# A minibinder against a Bacillaceae TniQ family protein

## The starting interface

The starting design was a four-helix minibinder of 75 residues, directed at a TniQ family protein from Bacillaceae.

Target sequence: MINFLPQIYENELLYSVIARYQRMTGIVSKRALVEDLFGRIIKYYSSLFPQYIQSFVDNLPLGSKITVKELIQNHTMYSFYTAFLSEKKANTVYQHMAYGNKGAKINPKQLIGLGGSKVRFQNI

Starting design: SIEEKISALEQFIDAVKNPGRPSMARRFVRALRNGIKEPPPDYTAELMTADDAQLLKIGEARLAELRAELARQQQ

The two are predicted to dock like this:
């Protein structure tokens, strides 16, 4: 469980919040950063379509009001990407982003095309 | 929800029409152009090769579909 998270700004992507957290904590390794924030090992991290967002929320300080739904809908590319999908496919993406493969199994290449493992953390 | 999809498409269309402002929708348009190689099913393959006029056409067509579906759900 982390001790704090910087304020998430309106219209800010989660990867930007993570970059600000990295600057504040001085954590050098990207892997260590993700493990610190998510409380787990994540082998394939997508900056625009992160997975295991429930684990991220569970690792937040006590009393945090941030929800999985708010993060996925307002702080990732989910809403823009899934606007072109059926409701069934949109829910499959949601479950994968929230719970990883336990929520839904998605071919990672489908998300890699929009910001998967080829997209590195970038400063804003 | 249909309303959330409609809102996202409105932001997408605005971002295509007004490329000078940073926004999450504009970041999405940029991601489509920056080498996305294995698109998901549905419309996104066409999005990745589209110029701005085609992006508007695709976005407006999808928005019309969703607005028609919303109207049917409200009857």
């Amino acid at each position: 469980m982390i001790n704090f998270l910087p304020q998430i700004y309106e219209n800010e992507l989660l990867y930007s919040v993570i970059a600000r957290y990295q600057r504040m904590t001085g954590i050098v390794s990207k892997r260590a950063l993700v493990e610190d924030l998510f409380g787990r090992i994540i082998k394939y991290y997508s900056s625009l379509f992160p997975q295991y967002i429930q684990s991220f929320v569970d690792n937040l300080p006590l009393g945090s009001k941030i929800t999985v739904k708010e993060l996925i809908q307002n702080h990732t590319m989910y809403s823009f990407y899934t606007a072109f999908l059926s409701e069934k496919k949109a829910n499959t993406v949601y479950q994968h982003m929230a719970y990883g493969n336990k929520g839904a199994k998605i071919n990672p290449k489908q998300l890699i095309g929009l910001g998967g493992s080829k997209v590195r953390f970038q400063n804003i | 929800s249909i309303e959330e999809k409609i809102s996202a498409l409105e932001q997408f269309i605005d971002a295509v029409k007004n490329p000078g402002r940073p926004s999450m929708a504009r970041r999405f348009v940029r991601a489509l152009r920056n080498g996305i190689k294995e698109p998901p099913p549905d419309y996104t393959a066409e999005l990745m090769t589209a110029d701005d006029a085609q992006l508007l056409k695709i976005g407006e067509a999808r928005l019309a579909e969703l607005r028609a579906e919303l109207a049917r759900q409200q009857q």

Every structure and effect described here came from computational prediction, and none was measured.

Binder helices 1 and 2 gathered around the target helix bearing Phe80, Tyr81, Ala83 and Phe84. Binder Ala8, Gln11, Met24, Ala25 and Phe28 covered target Phe80, while Leu9, Phe12, Tyr43 and Leu47 met target Phe84. Binder Lys5 and Arg62 hydrogen-bonded to the target backbone near the end of that helix, and the loop following binder helix 2 ran past target Tyr81.

## The long loop and the backbone hydrogen bonds

The first design changed binder proline 41 to tryptophan, which left predicted binding essentially where it was. This loop proline had only grazed target Leu85, Lys89 and Gln110. The larger ring reached target Val93 and Ile112 in a shifted pose, but the new packing brought no net benefit.

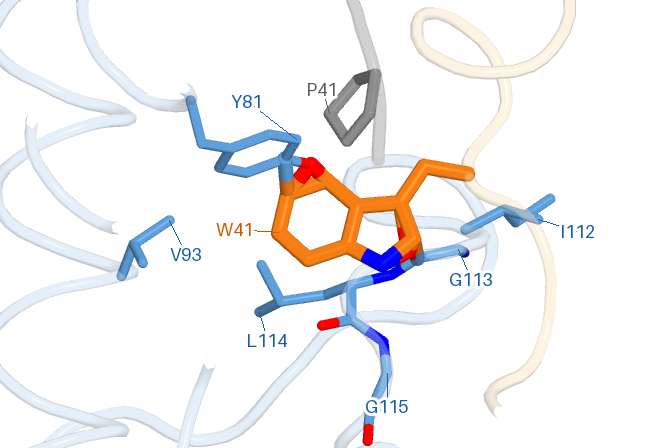
Proline 41 to tryptophan near target Val93 and Ile112, with the old side chain gray, the new one orange and target residues blue. Only one of the repeated predictions is pictured each time, with dashes for its possible hydrogen bonds; some don't hold up in repeat predictions, and the text doesn't count them.

Relative to the starting design, glutamate 38 to glutamine with arginine 62 to methionine seemed to strongly disfavor the modelled complex. No reliable pose emerged. Binder Glu38 had made little contact, whereas Arg62, on helix 4, had lain against target Phe84 and bonded to the backbone of Ala83 and Leu85. Methionine cannot donate those hydrogen bonds, making it the likelier cause, though neither substitution was tested alone.

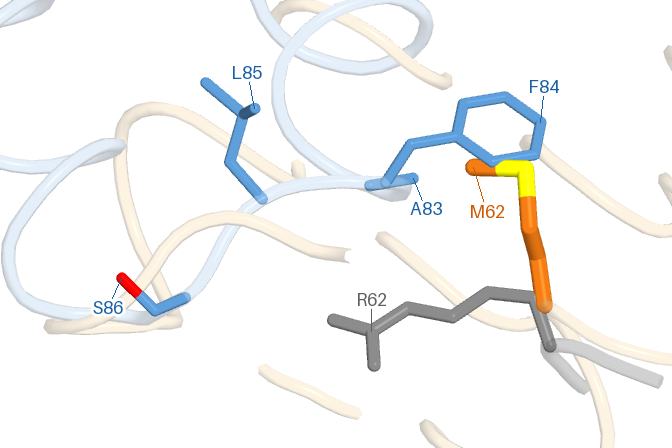
Arginine 62 to methionine, overlaid on the earlier pose beside target Ala83, Phe84 and Leu85.

Lysine 37 to tryptophan, in the binder loop, was predicted to reduce affinity. The lysine had brushed target Gly113, and the tryptophan found no stable partner. The binder shifted, losing the contacts of Met24 with target His75 and Leu47 with target Phe84, so the cost was probably indirect.

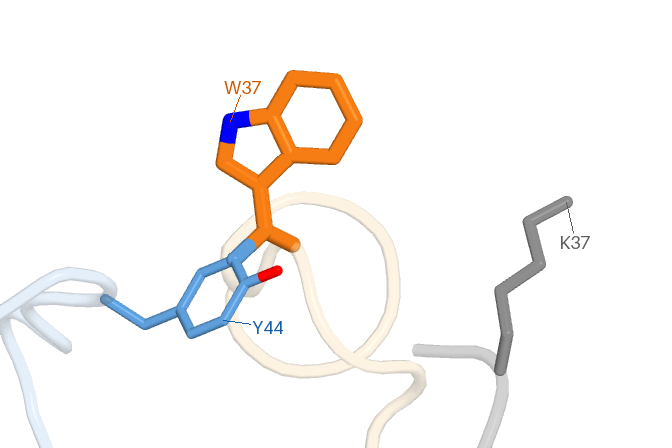
Lysine 37 to tryptophan, shown with target Tyr44.

Lysine 5 to glutamate, on binder helix 1, badly hurt predicted binding and left no dependable pose. The lysine had rested on target Ala83 and bonded to the Leu85 backbone. A carboxylate cannot donate that bond and may also have been repelled by nearby target Glu87. The starting design remained the current lead.

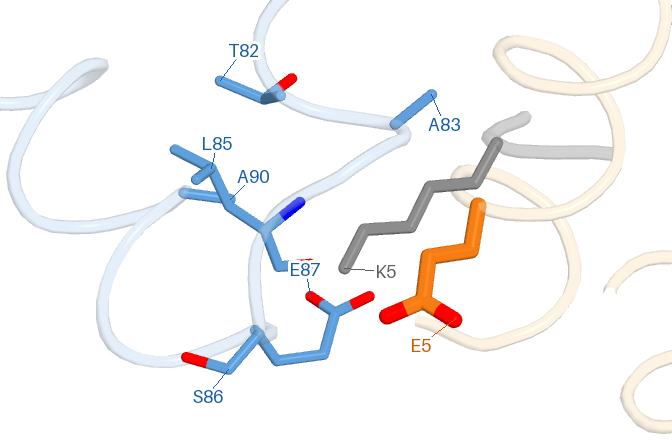
Lysine 5 to glutamate, overlaid on the earlier pose near target Ala83, Leu85 and Glu87.

## The helical face and its flanking loop

Serine 1 to lysine together with arginine 27 to glutamate pushed predicted binding upward. Neither residue at binder position 1 held a steady contact. On helix 2, Arg27 had packed and hydrogen-bonded with target Tyr15, while Glu27 only skimmed target Leu13, Tyr15 and Met77 in an altered pose. These contacts did not explain the gain, and both substitutions were carried forward in the current lead.

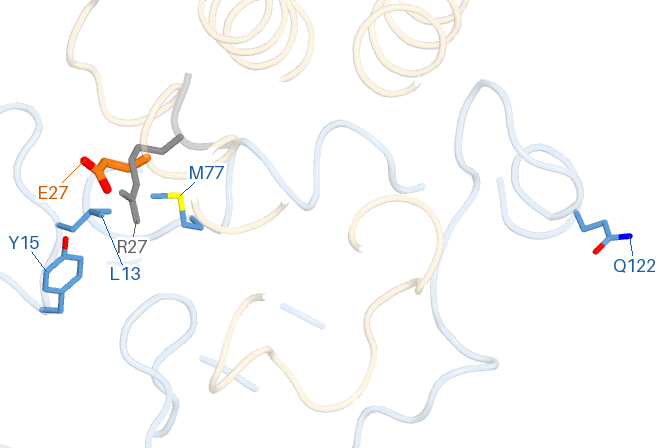
Arginine 27 to glutamate beside target Leu13, Tyr15 and Met77.

Against that lead, arginine 62 to glutamate with glutamate 65 to leucine appeared to weaken the modelled complex severely. The binder could not be placed with confidence. Its Glu65 had lacked a steady contact, so the loss of the Arg62 bonds to the target backbone was again the more plausible explanation.

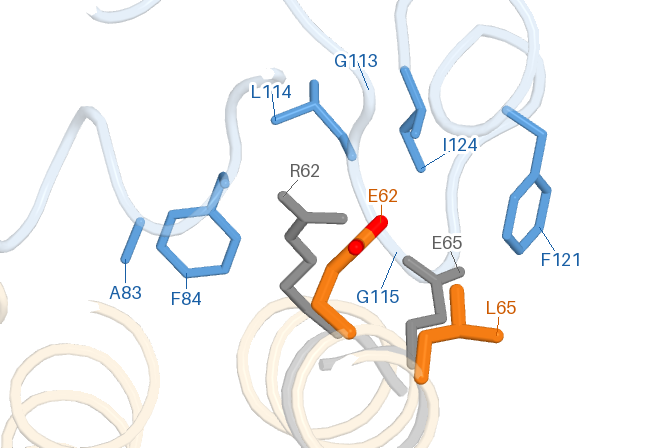
Arginine 62 to glutamate and glutamate 65 to leucine, overlaid on the earlier pose with target Ala83, Phe84 and Leu114.

Threonine 44 to isoleucine, in the binder loop, came out as affinity-enhancing in the prediction. Threonine had hardly touched target Tyr81. Isoleucine packed against target Tyr81 and Leu85, and its backbone hydrogen-bonded to Tyr81. Binder Lys1 also gained a salt bridge with target Glu87. The larger nonpolar side chain probably suited this hydrophobic patch better, and the design became the current lead.

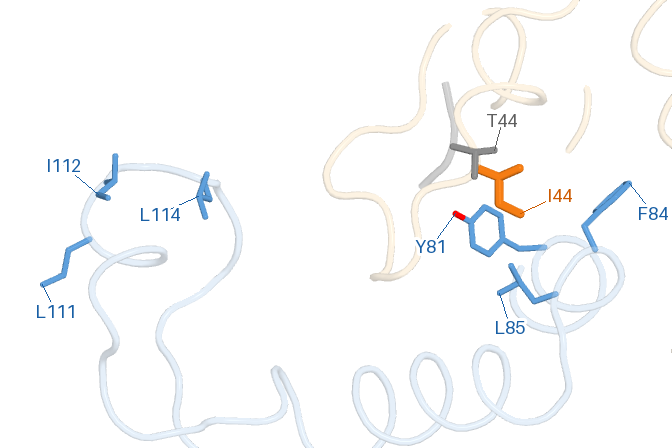
Threonine 44 to isoleucine among target Tyr81, Phe84 and Leu85.

Glutamate 38 to aspartate neither helped nor hurt predicted binding. In the current lead, binder Glu38 lay against target Tyr44 and Ser46, with a backbone hydrogen bond to Ser46. The shorter aspartate made only glancing contacts and the Lys1 salt bridge disappeared, while binder Ile44 gained target Phe84. The lost contacts were apparently dispensable or offset, and the lead stood.

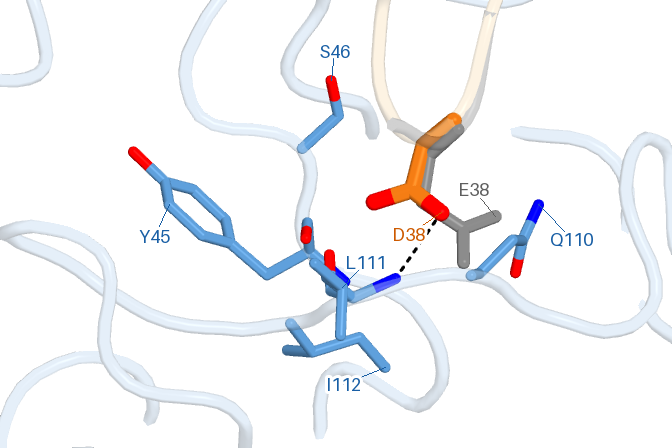
Glutamate 38 to aspartate near target Tyr45, Ser46 and Leu111.

Alanine 25 to histidine plus phenylalanine 28 to tyrosine sent predicted binding sharply downward. No credible pose remained. On binder helix 2, Ala25 had sat against target Phe80, and Phe28 against Met77, Phe80 and Tyr81. Either the bulky histidine or the added hydroxyl could have disrupted this close, nonpolar fit.

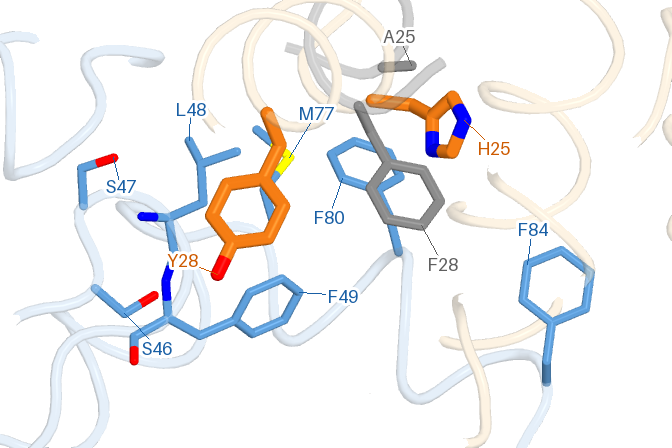
Alanine 25 to histidine and phenylalanine 28 to tyrosine, overlaid on the earlier pose near target Met77 and Phe80.

## Around target Tyr81 and Ala83

Methionine 48 to tyrosine, on binder helix 3, seemed to leave the modelled complex about as favorable as the current lead. Both side chains merely brushed target Tyr81, so the ring added little. The pose moved and shed some peripheral contacts, and the substitution was not kept.

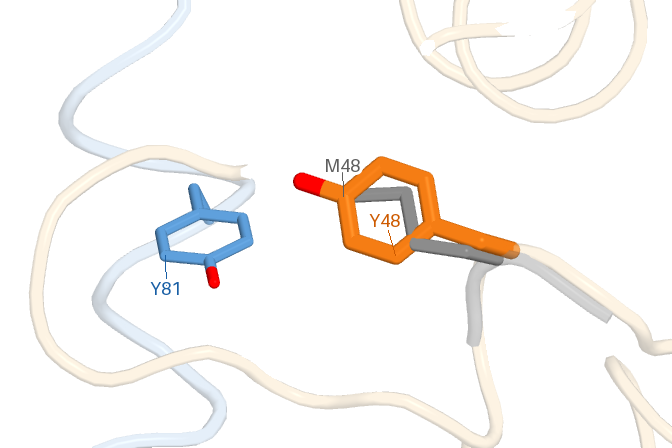
Methionine 48 to tyrosine beside target Tyr81.

Lysine 5 to tyrosine was classed as lowering predicted affinity. The ring packed on target Thr82 and Ala83 but did not keep the Leu85 backbone bond. In the shifted pose, binder Tyr43 gained target Tyr81, while Ile36 and Glu38 lost target Phe49 and Ser46. Together with the glutamate result, this suggested that position 5 needed lysine's hydrogen bond or charge as well as packing.

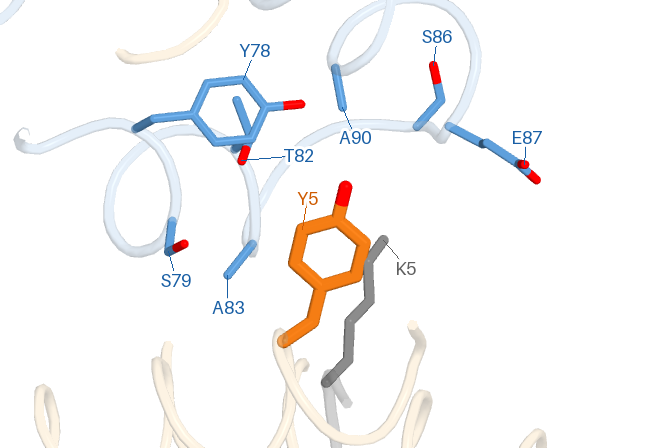
Lysine 5 to tyrosine near target Thr82, Ala83 and Glu87.

Isoleucine 44 to proline with aspartate 52 to glutamate made no real difference to predicted binding. Proline gave up the contacts with target Tyr81 and Leu85 and settled on Phe84, while binder position 52 stayed clear of the target. As the pose changed, binder Phe28 and Leu32 picked up target Ile112. One set of nonpolar contacts may have replaced another, and the lead was retained.

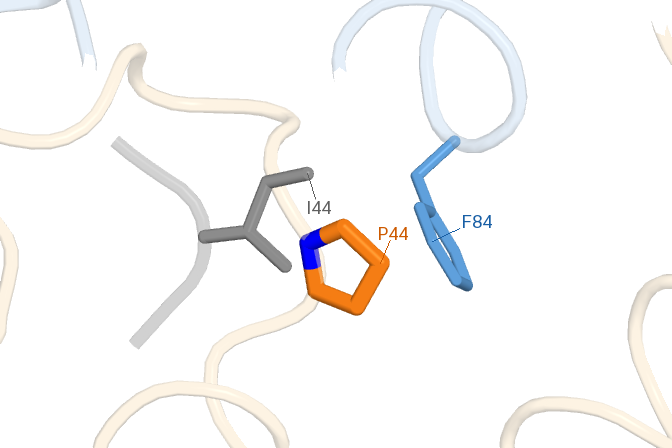
Isoleucine 44 to proline beside target Phe84.

Alanine 31 to leucine with proline 41 to isoleucine drove predicted binding steeply down. Binder Leu31, on helix 2, made firmer contact with target Leu48 than alanine had. Pro41, which in this lead rested on target Thr92, Val93 and His96, gave way to an isoleucine against Ile112, and the loop lost target Phe49 and Ser46. Crowding or a looser loop could have been responsible, although tryptophan at 41 had been tolerated in the starting design.

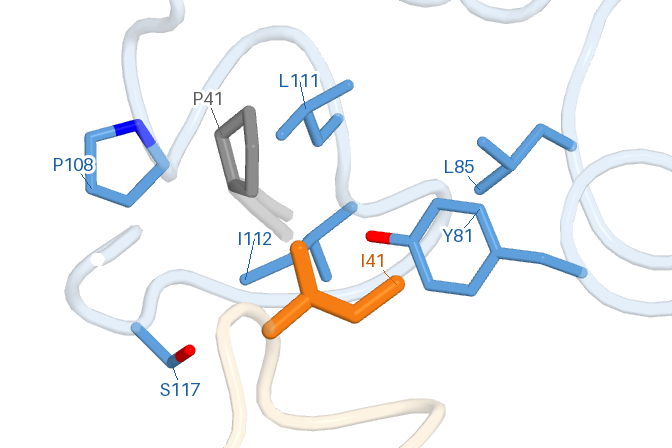
Proline 41 to isoleucine near target Tyr81, Leu85 and Ile112.

## Packing against target Phe80 and Phe84

Compared with the current lead, leucine 47 to tryptophan looked far less favorable for the modelled complex. This helix 3 leucine had packed against target Phe84, whereas tryptophan held no steady contact. The binder moved, and its Pro40 lost target Tyr81. The ring was probably too large for the space.

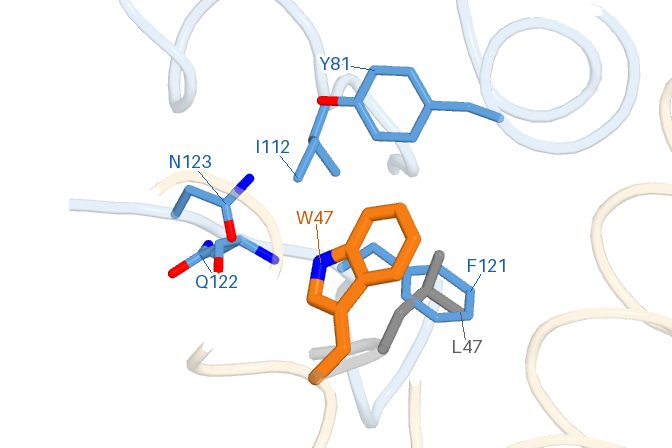
Leucine 47 to tryptophan, shown with target Tyr81, Ile112 and Phe121.

Methionine 24 to proline with aspartate 42 to serine was predicted to be strongly affinity-reducing. Binder Met24 had spanned target Asn11, Leu13, His75 and Phe80, but proline kept only Asn11 and Phe80. Binder Asp42 had touched target Leu85 and Lys89 and made a backbone bond to Tyr81, whereas serine met Gln110 in a shifted pose. Both sites lost contacts, so their shares could not be separated.

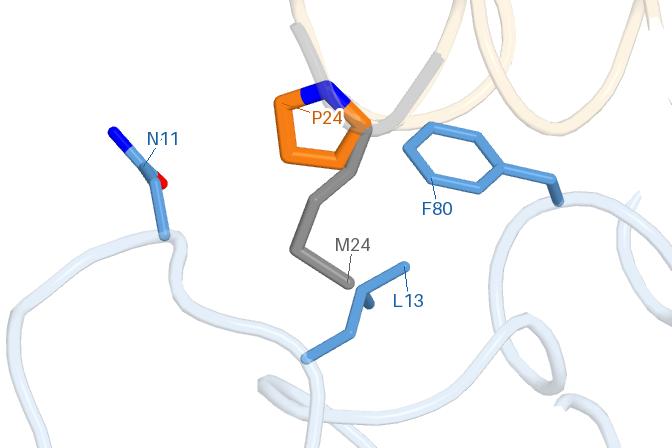
Methionine 24 to proline near target Asn11, Leu13 and Phe80.

Leucine 9 to glutamate, on binder helix 1, greatly hurt predicted binding. No trustworthy pose was found. The leucine had covered target Ala83 and Phe84, and burying a charge against those nonpolar side chains was likely too costly.

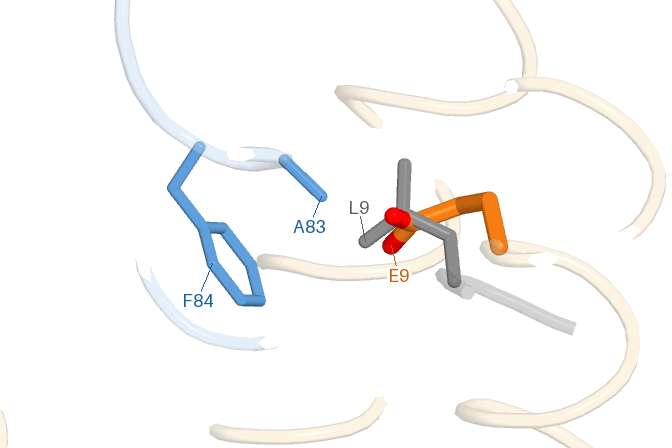
Leucine 9 to glutamate, overlaid on the earlier pose beside target Ala83 and Phe84.

## The assembled interface

The best design carried serine 1 to lysine, arginine 27 to glutamate and threonine 44 to isoleucine. Its predicted binding was far better than the starting design's, with a confidently modelled interface in which binder Glu27 packed on target Leu13 and hydrogen-bonded to Tyr15.

Final design: KIEEKISALEQFIDAVKNPGRPSMAREFVRALRNGIKEPPPDYIAELMTADDAQLLKIGEARLAELRAELARQQQ

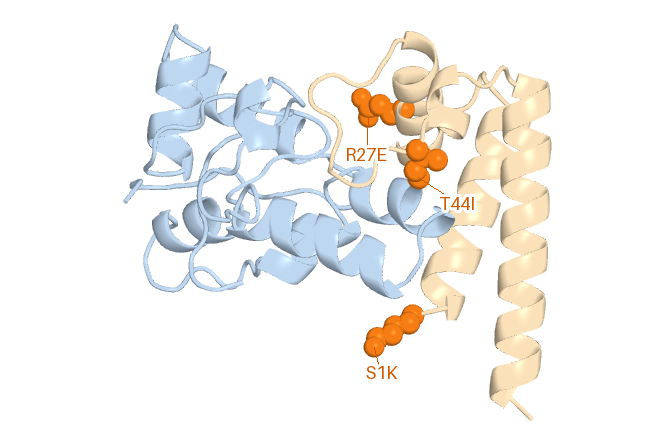
The final complex, with the target pale blue, the binder pale orange and the side chains that differ from the start as orange spheres.

## What the target wants

The predictions favored close nonpolar packing around target Phe80, Tyr81, Ala83 and Phe84. On the binder, that meant leucine at 9 and 47, and a hydrophobic residue at 44, where isoleucine improved on threonine. Paired substitutions also supported keeping Met24, a small Ala25 and an aromatic Phe28.

They also favored long, positively charged hydrogen-bond donors facing the target backbone at Ala83 and Leu85. The evidence was direct for binder Lys5 and came only from paired substitutions for Arg62. Binder Lys1 and Glu27 were favored as a pair, while aspartate at 38 and tyrosine at 48 were tolerated without benefit.

The predictions argued against acidic residues at binder positions 5 and 9, and probably 62, and against large aromatic rings at 5, 37 and 47. Added bulk tended to shift the pose, and new contacts at the edge did not reliably improve predicted binding.